A histidine sits on a helix of the target, a STAS domain-containing protein from Marinicauda, among arginines and small nonpolar side chains. The binder is a nanobody, numbered sequentially along its chain. Every complex here is a model, and every binding outcome is a prediction drawn from it, not a measurement.

Target: MGNKDFSYSGRVLPPGDILYLGLKGRMSPATTRRSVPRVREALVSRGLRALVLDYSRVNFLHNEVQFDHVTGRLAHLLPRNLVTAVVYSSASKPHAIMLTRALQASGLLVGAFANRRDAITWTRRVLTLRDTTDIALARSA

Starting nanobody: EVQLVESGGGLVQAGGSLRLSCVASGIDVEDYLLAWYRQPPGNERDWVATIDGDLLFYADSVKGRFTVSRDNAKNTLYLQMNSLEPEDTATYYCWDFESNIWGQGTLVTVSS

Predicted complex (target, then binder):
């Protein structure tokens, strides 16, 4: 019952540079310890530029001390130029905000959103802005 | 079941050194995220250091003075504390991330 109530789905969103992770159920410390390196590997091996972490259907089993270590691991392991969006519900909001603040403090570009649509829209706009800026700089040279 | 037993605390003069030990059972120190915390008298527990596989992390207040290491054969985590200051006086705890189990603590008193 407990540990078996957790599931996830991962997909690369069109046009192909955003990893979306939809997480659902009771998320344990053991699950997060093992999943963080796998997420990093997926991002790096595919050259992905953004991550959407959708916690809107997650019940975190972590206490504050445990979750503080999760945020530290992510801050250490995530690529420095990664754009990250964190999606929350009322139940997962405290953990999602804690994570968002920790990643922002480490220098990552991170936003927190109450729904998936706003998170994905924001992520795409940030990536488009970066591409437009790169084109403008190249033309000025 | 996870058990963590700290030892090596005691009274030491400022500038001195101590090595704390944390003997683990029910987990392998090689494979687990383990941390040292300390609780100064009358205060909350503060994070000191973490070992996570080959990754080592330290609180700013102890960087350069404290070193965490492990002995996989003895299933033991160590905290080497050098250049001790009175502010390092605290009960030191070993902690396992996955189980949220704490040791009983070992008292370190640093006299001026």
């Amino acid at each position: 019952m407990g540990n078996k109530d957790f599931s996830y789905s991962g997909r690369v969103l069109p046009p192909g540079d955003i990893l979306y992770l939809g997480l659902k159920g009771r998320m344990s410390p053991a699950t997060t310890r093992r999943s963080v390196p796998r997420v990093r590997e997926a991002l790096v091996s595919r050259g992905l530029r953004a991550l959407v972490l959708d916690y809107s259907r997650v019940n975190f089993l972590h206490n504050e001390v445990q979750f503080d270590h999760v945020t530290g691991r992510l801050a250490h392991l995530l690529p420095r130029n990664l754009v990250t969006a964190v999606v929350y519900s009322s139940a997962s909001k405290p953990h999602a905000i804690m994570l968002t603040r920790a990643l922002q403090a480490s220098g990552l570009l991170v936003g927190a959103f109450a729904n998936r649509r706003d998170a994905i829209t924001w992520t795409r706009r940030v990536l488009t802005l970066r591409d437009t800026t790169d084109i403008a700089l190249a033309r000025s040279a | 079941e996870v058990q963590l037993v700290e030892s090596g605390g005691g009274l030491v003069q400022a500038g001195g050194s101590l090595r704390l030990s944390c003997v683990a059972s029910g987990i392998d120190v090689e494979d687990y995220l383990l941390a040292w915390y300390r609780q100064p008298p009358g205060n909350e527990r503060d994070w000191v250091a973490t070992i996570d596989g080959d990754l080592l992390f330290y609180a700013d207040s102890v960087k350069g003075r404290f070193t965490v290491s492990r002995d996989n054969a003895k299933n033991t985590l160590y905290l080497q504390m050098n250049s001790l200051e009175p502010e390092d006086t605290a009960t030191y705890y070993c902690w396992d991330f996955e189980s949220n189990i704490w040791g009983q603590g070992t008292l370190v008193t640093v006299s001026s």

The nanobody's CDR3 initially lies against target P29, A30, R33, N63, V65, Q66, H69 and V70. CDR1 reaches target R33 and R73, and CDR2 meets H69, R73 and H76. Each round mutates the current lead, beginning with this design, and is compared with it.

## Round 1: Y32N

Binder Y32, in CDR1, only grazes target R33. With asparagine there, the design ranks much higher and becomes the current lead.

N32 also just grazes R33, so its own contacts do not explain the gain. Elsewhere, binder L55 meets target H76 and F97 meets R33, while Y37 leaves H69 and E98 loses its salt bridge to R33. The smaller side chain may let the loops settle differently.

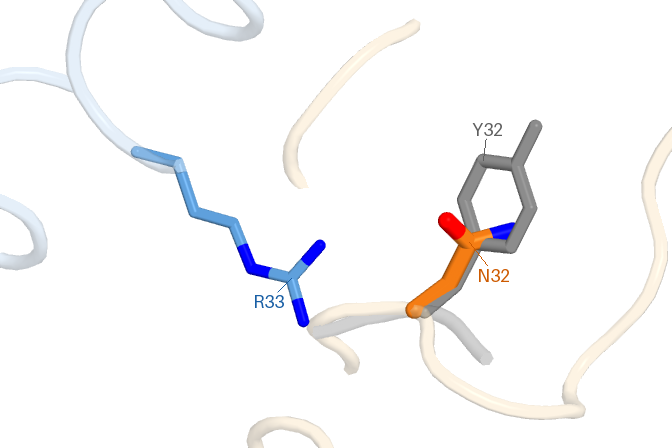
Y32N beside target R33, with the old side chain gray, the new one orange and target residues blue. Dashes in these pictures mark polar contacts in a single prediction; only those that persist from model to model count as bonds in the text.

## Round 2: E98Q

In CDR3, binder E98 rests against target A30. The predicted effect of glutamine is strongly negative, and E98 stays.

Q98 still touches A30, so packing offers no explanation. The mutation preserves size but removes a negative charge, which probably matters near target R33 and R34 even without a steady salt bridge.

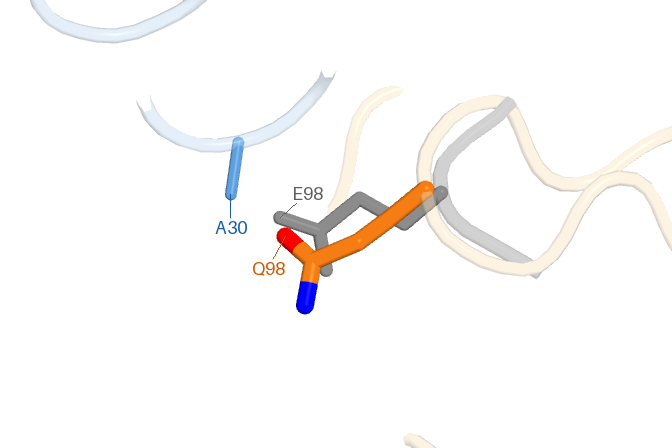
E98Q next to target A30.

## Round 3: V29I+F97L

Binder V29, in CDR1, has no stable partner on the target. F97, in CDR3, touches target P29, R33, Q66, H69 and V70 and forms a backbone hydrogen bond with Q66. The pair is predicted to be beneficial, and both mutations carry forward.

I29 remains uninvolved. L97 keeps all of phenylalanine's contacts except H69, and binder N100 settles against target Q66. Leucine may fit this partly nonpolar patch more easily, though either mutation could be responsible.

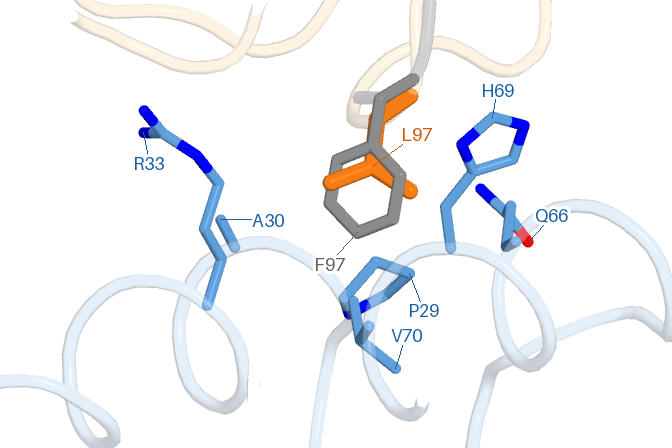
F97L among target P29, A30, R33, Q66, H69 and V70.

## Round 4: D31N+W95L

Binder D31 in CDR1 makes a backbone hydrogen bond with target R33, while W95 in CDR3 covers target V65, Q66 and H69. This variant ranks far lower and is dropped.

No reliable binding arrangement emerges. Leucine probably cannot replace tryptophan's broad surface, and asparagine removes a charge near an arginine, but the two effects cannot be separated.

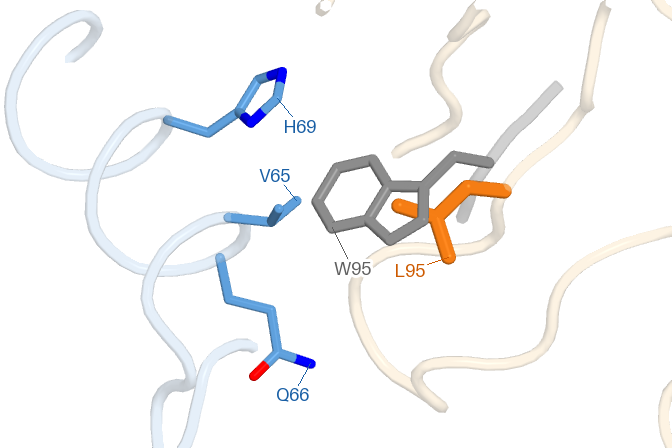
W95L with target V65, Q66 and H69.

## Round 5: T50I+F57L

In CDR2, binder T50 touches target H69 and F57 lies against target H76. The combination is predicted to be strongly deleterious, leaving the current lead in place.

The nanobody docks differently, with I50 against target P14 and L57 against target R124. Losing a hydroxyl and an aromatic ring near the histidines may weaken the original arrangement.

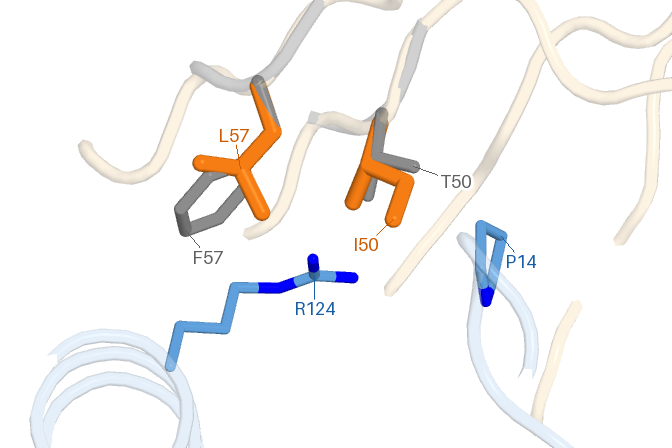
T50I+F57L near target P14 and R124, with the old binder overlaid on the new pose.

## Round 6: L33Y+L55D

Binder L33 in CDR1 contacts target R33 and H69, and L55 in CDR2 contacts target H76. The predicted effect is positive, and the current lead takes on both mutations.

Y33 spans target R33, H69 and R73 and hydrogen-bonds to H69, while D55 forms a salt bridge with R73. Binder Y37 regains H69, F57 reaches R73, and E98 recovers its bridge to R33. Packing is lost between binder T50, D52 and L97 and target H69, R73 and P29, respectively. A polar ring and an added acid both plausibly suit this arginine-rich surface, so the credit is unassigned.

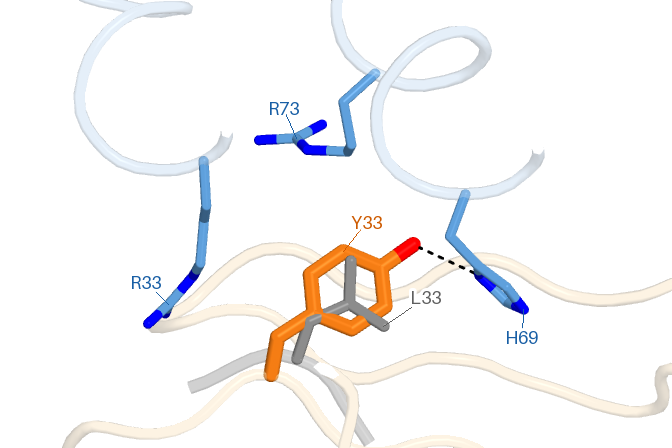
L33Y amid target R33, H69 and R73.

## Round 7: F57G

Binder F57 now leans on target R73 and H76. Glycine ranks much lower, so phenylalanine is retained.

G57 scarcely reaches R73, which also loses its packing with binder Y33 and D55 and its salt bridge with D52. New contacts from binder W47 to target H69 and R73, and from L97 to P29, do not compensate. The ring seems to support the whole cluster around R73, although glycine may also loosen the backbone.

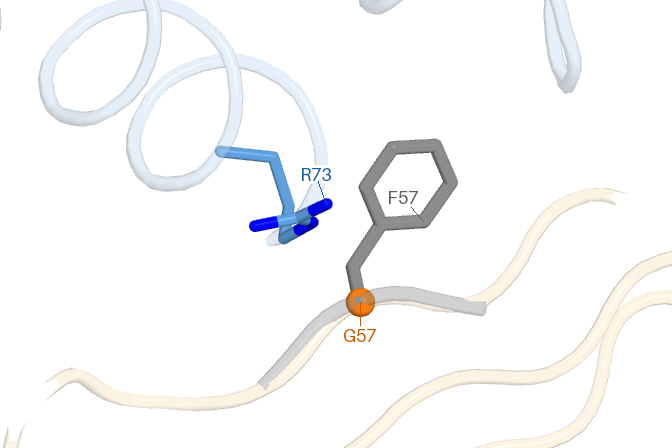
F57G near target R73, with the old binder superimposed on the new pose.

## Round 8: D52Q+F57Y

Binder D52, in CDR2, forms salt bridges with target R33 and R73, and F57 contacts R73 and H76. The predicted effect is sharply negative, and neither mutation is kept.

The nanobody relocates: Q52 touches target R117 and hydrogen-bonds to T121, while Y57 meets P15 and R124. Neutralizing an acid between arginines is a likely cause, though tyrosine's added hydroxyl could contribute.

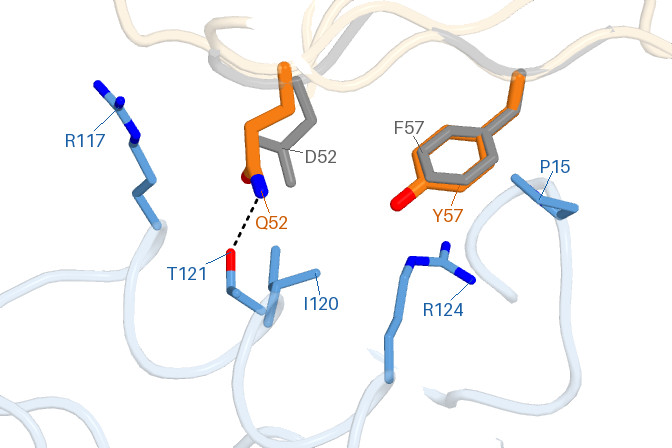
D52Q+F57Y with target P15, R117, I120, T121 and R124, the old binder overlaid on the new pose.

## Round 9: Y33S

Binder Y33 lies across target R33, H69 and R73, hydrogen-bonding to H69. Serine is predicted to be deleterious, and the current lead stands.

S33 keeps the hydrogen bond and the R33 contact but no longer packs against H69 or R73. Binder Y37 loses H69 and D55 loses its packing with R73, while T50, D52 and L97 recover the contacts shed in round 6. This single change suggests that the ring contributes something a hydroxyl alone cannot.

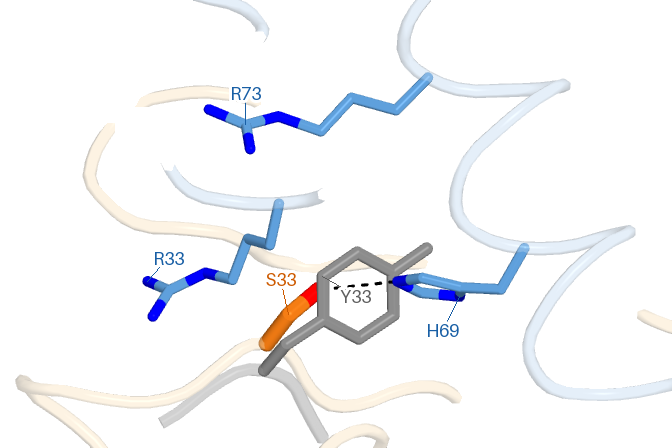
Y33S with target R33, H69 and R73.

## Round 10: Y33L+F57L

Binder Y33 touches target R33, H69 and R73, and F57 touches R73 and H76. With leucine at both positions, the design ranks far lower and is set aside.

L33 keeps the packing but loses the hydrogen bond to H69, a residue that binder T50 now touches and hydrogen-bonds to. L57 holds only H76, and binder D55 no longer packs against R73. Flat rings probably accommodate arginine's planar tip better than leucines do, though neither mutation is isolated.

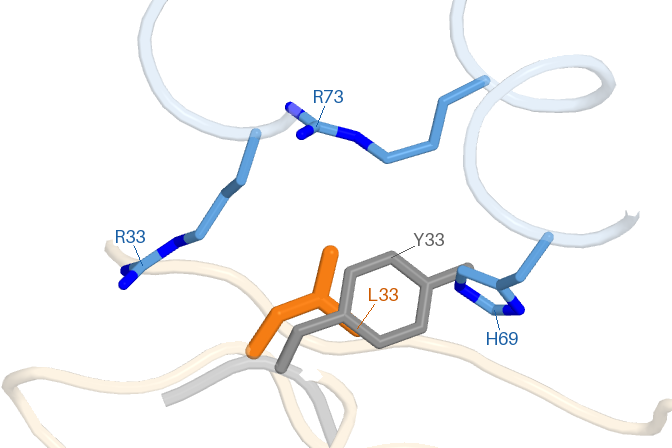
Y33L beside target R33, H69 and R73.

## Round 11: Y33K+L97D

Binder Y33 sits between target R33, H69 and R73. L97 contacts target R33, Q66 and V70, with a backbone hydrogen bond to Q66. The pair is predicted to be highly deleterious and is discarded.

The modeled complex is too uncertain to show contacts. Lysine would bring positive charge close to arginines, and aspartate would press a charge against nonpolar V70. Either could be costly.

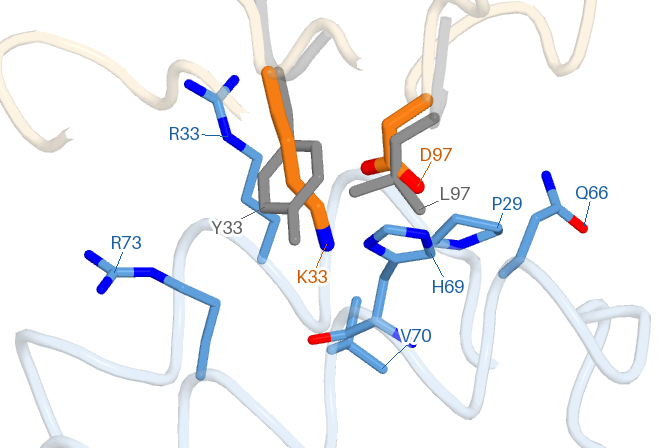
Y33K+L97D overlaid on the earlier design's pose, with target P29, R33, Q66, H69, V70 and R73.

## Round 12: N32R+D52Y

Binder N32 brushes target R33, while D52 pairs with both R33 and R73. The variant ranks much lower, so the current lead is unchanged.

No dependable pose is found. Both mutations add bulk and make the binder more positive, which likely suits these arginines poorly.

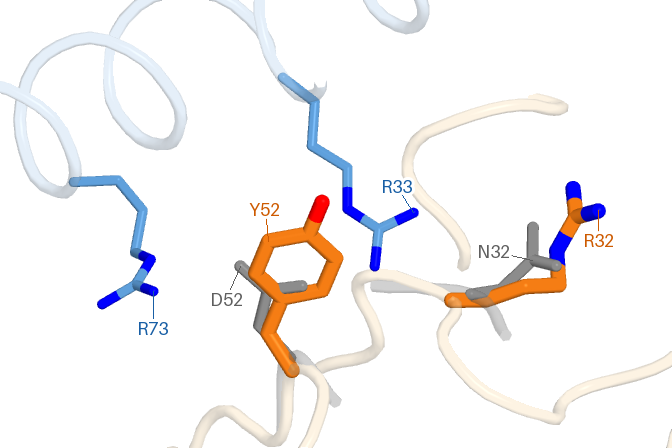
N32R+D52Y placed on the earlier design's pose, near target R33 and R73.

## Round 13: D52E+L97F

Binder D52 bridges target R33 and R73, and L97 nestles against R33, Q66 and V70. Their replacement has a large negative predicted effect and is not adopted.

The model gives no trustworthy placement. Phenylalanine occupied position 97 in earlier leads, which casts suspicion on E52: its charge is unchanged, but its extra length may misalign the salt bridges. The ring could also fit less well now that Y33 is present.

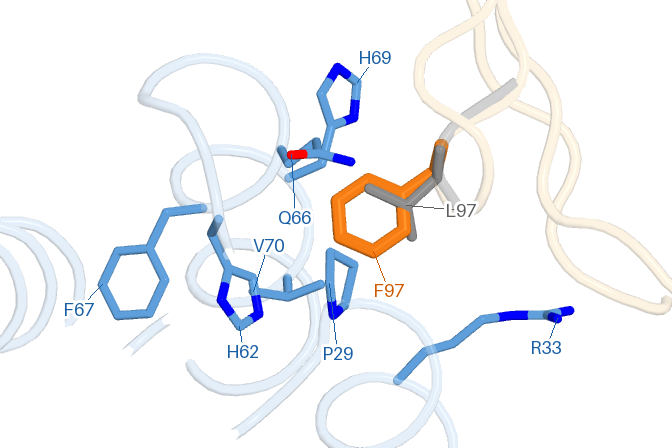
L97F on the earlier design's pose, among target P29, R33, H62, Q66, F67, H69 and V70.

## Round 14: D52E+L97P

Binder D52 engages target R33 and R73, while L97 touches R33 and V70 and makes its backbone hydrogen bond with Q66. This pair is predicted to be strongly deleterious, and both original residues stay.

Again the docking is unresolved. Proline lacks a backbone NH and restricts the loop's shape, so it may disturb the link to Q66. E52 is shared with the previous round but is not tested alone.

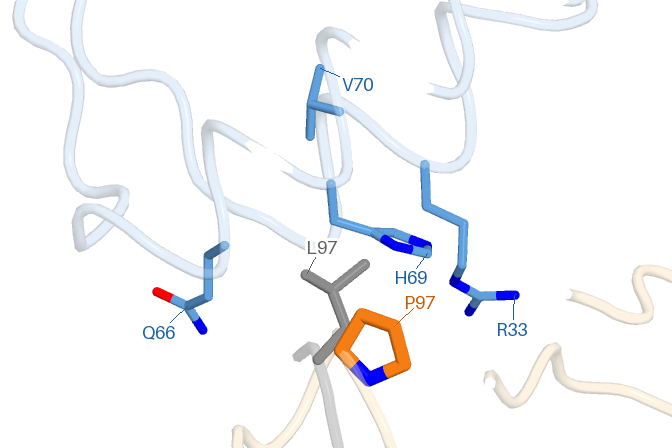
L97P with target R33, Q66, H69 and V70.

## Round 15: N32W+A35G

In CDR1, binder N32 and A35 lightly touch target R33 and H69, respectively. The design ranks far lower and is not carried forward.

W32 gains a backbone hydrogen bond with R33, G35 has no lasting contact, and binder D55 loses its packing against R73. These shifts hardly explain so large a drop. Bulk at 32 may be unwelcome, consistent with the tyrosine and arginine results, or glycine may destabilize the binder.

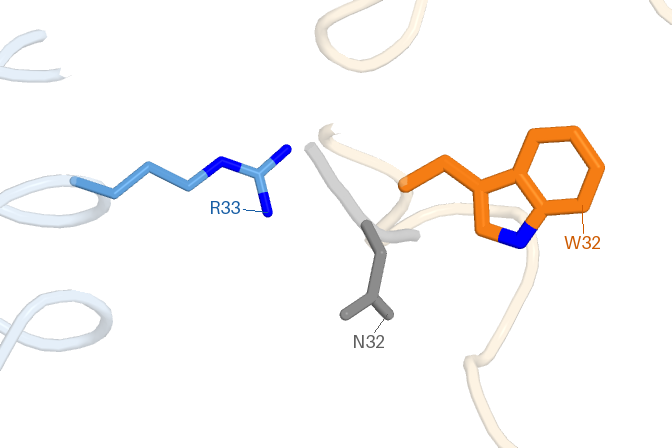
N32W next to target R33.

## The resulting design

The best design comes from round 6 and carries V29I+Y32N+L33Y+L55D+F97L. It ranks far higher than the start, and its interface is modeled with confidence.

Final nanobody: EVQLVESGGGLVQAGGSLRLSCVASGIDIEDNYLAWYRQPPGNERDWVATIDGDDLFYADSVKGRFTVSRDNAKNTLYLQMNSLEPEDTATYYCWDLESNIWGQGTLVTVSS

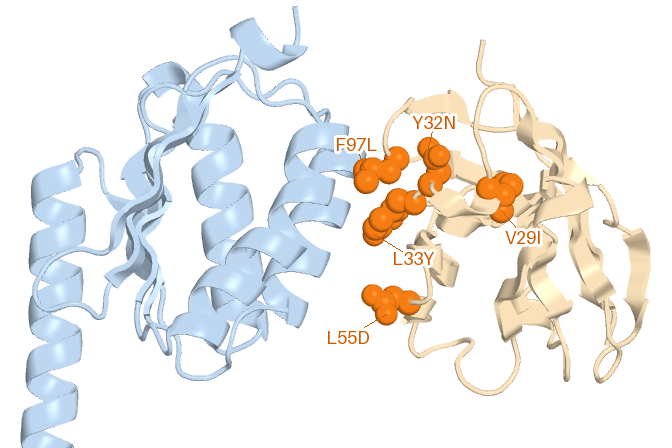
The whole final complex, with the target pale blue, the binder pale orange and side chains that differ from the start as orange spheres.

## What the target wants

The predictions favor acids facing the target's arginines: binder D52 with R33 and R73, D55 with R73, and E98 with R33 and R34. Only E98's charge is tested in isolation.

They also favor aromatic rings along the helix bearing target H69. Binder Y33 and Y37 pack against and hydrogen-bond to that histidine, F57 covers R73 and H76, and W95 covers V65, Q66 and H69. Single mutations support the rings at 33 and 57. Binder L97 supplies a medium-sized nonpolar side chain beside target V70. Hydrogen bonds from binder D31, L97 and N100 to target R33, Q66 and N63, respectively, complete the interface.

Binder position 32 appears to prefer a compact asparagine, despite minimal contact. The models argue against neutralizing E98 or stripping the rings at 33 and 57. Less directly, from paired mutations, they discourage added positive charge, any of the tested replacements for D52, and aspartate or proline at 97.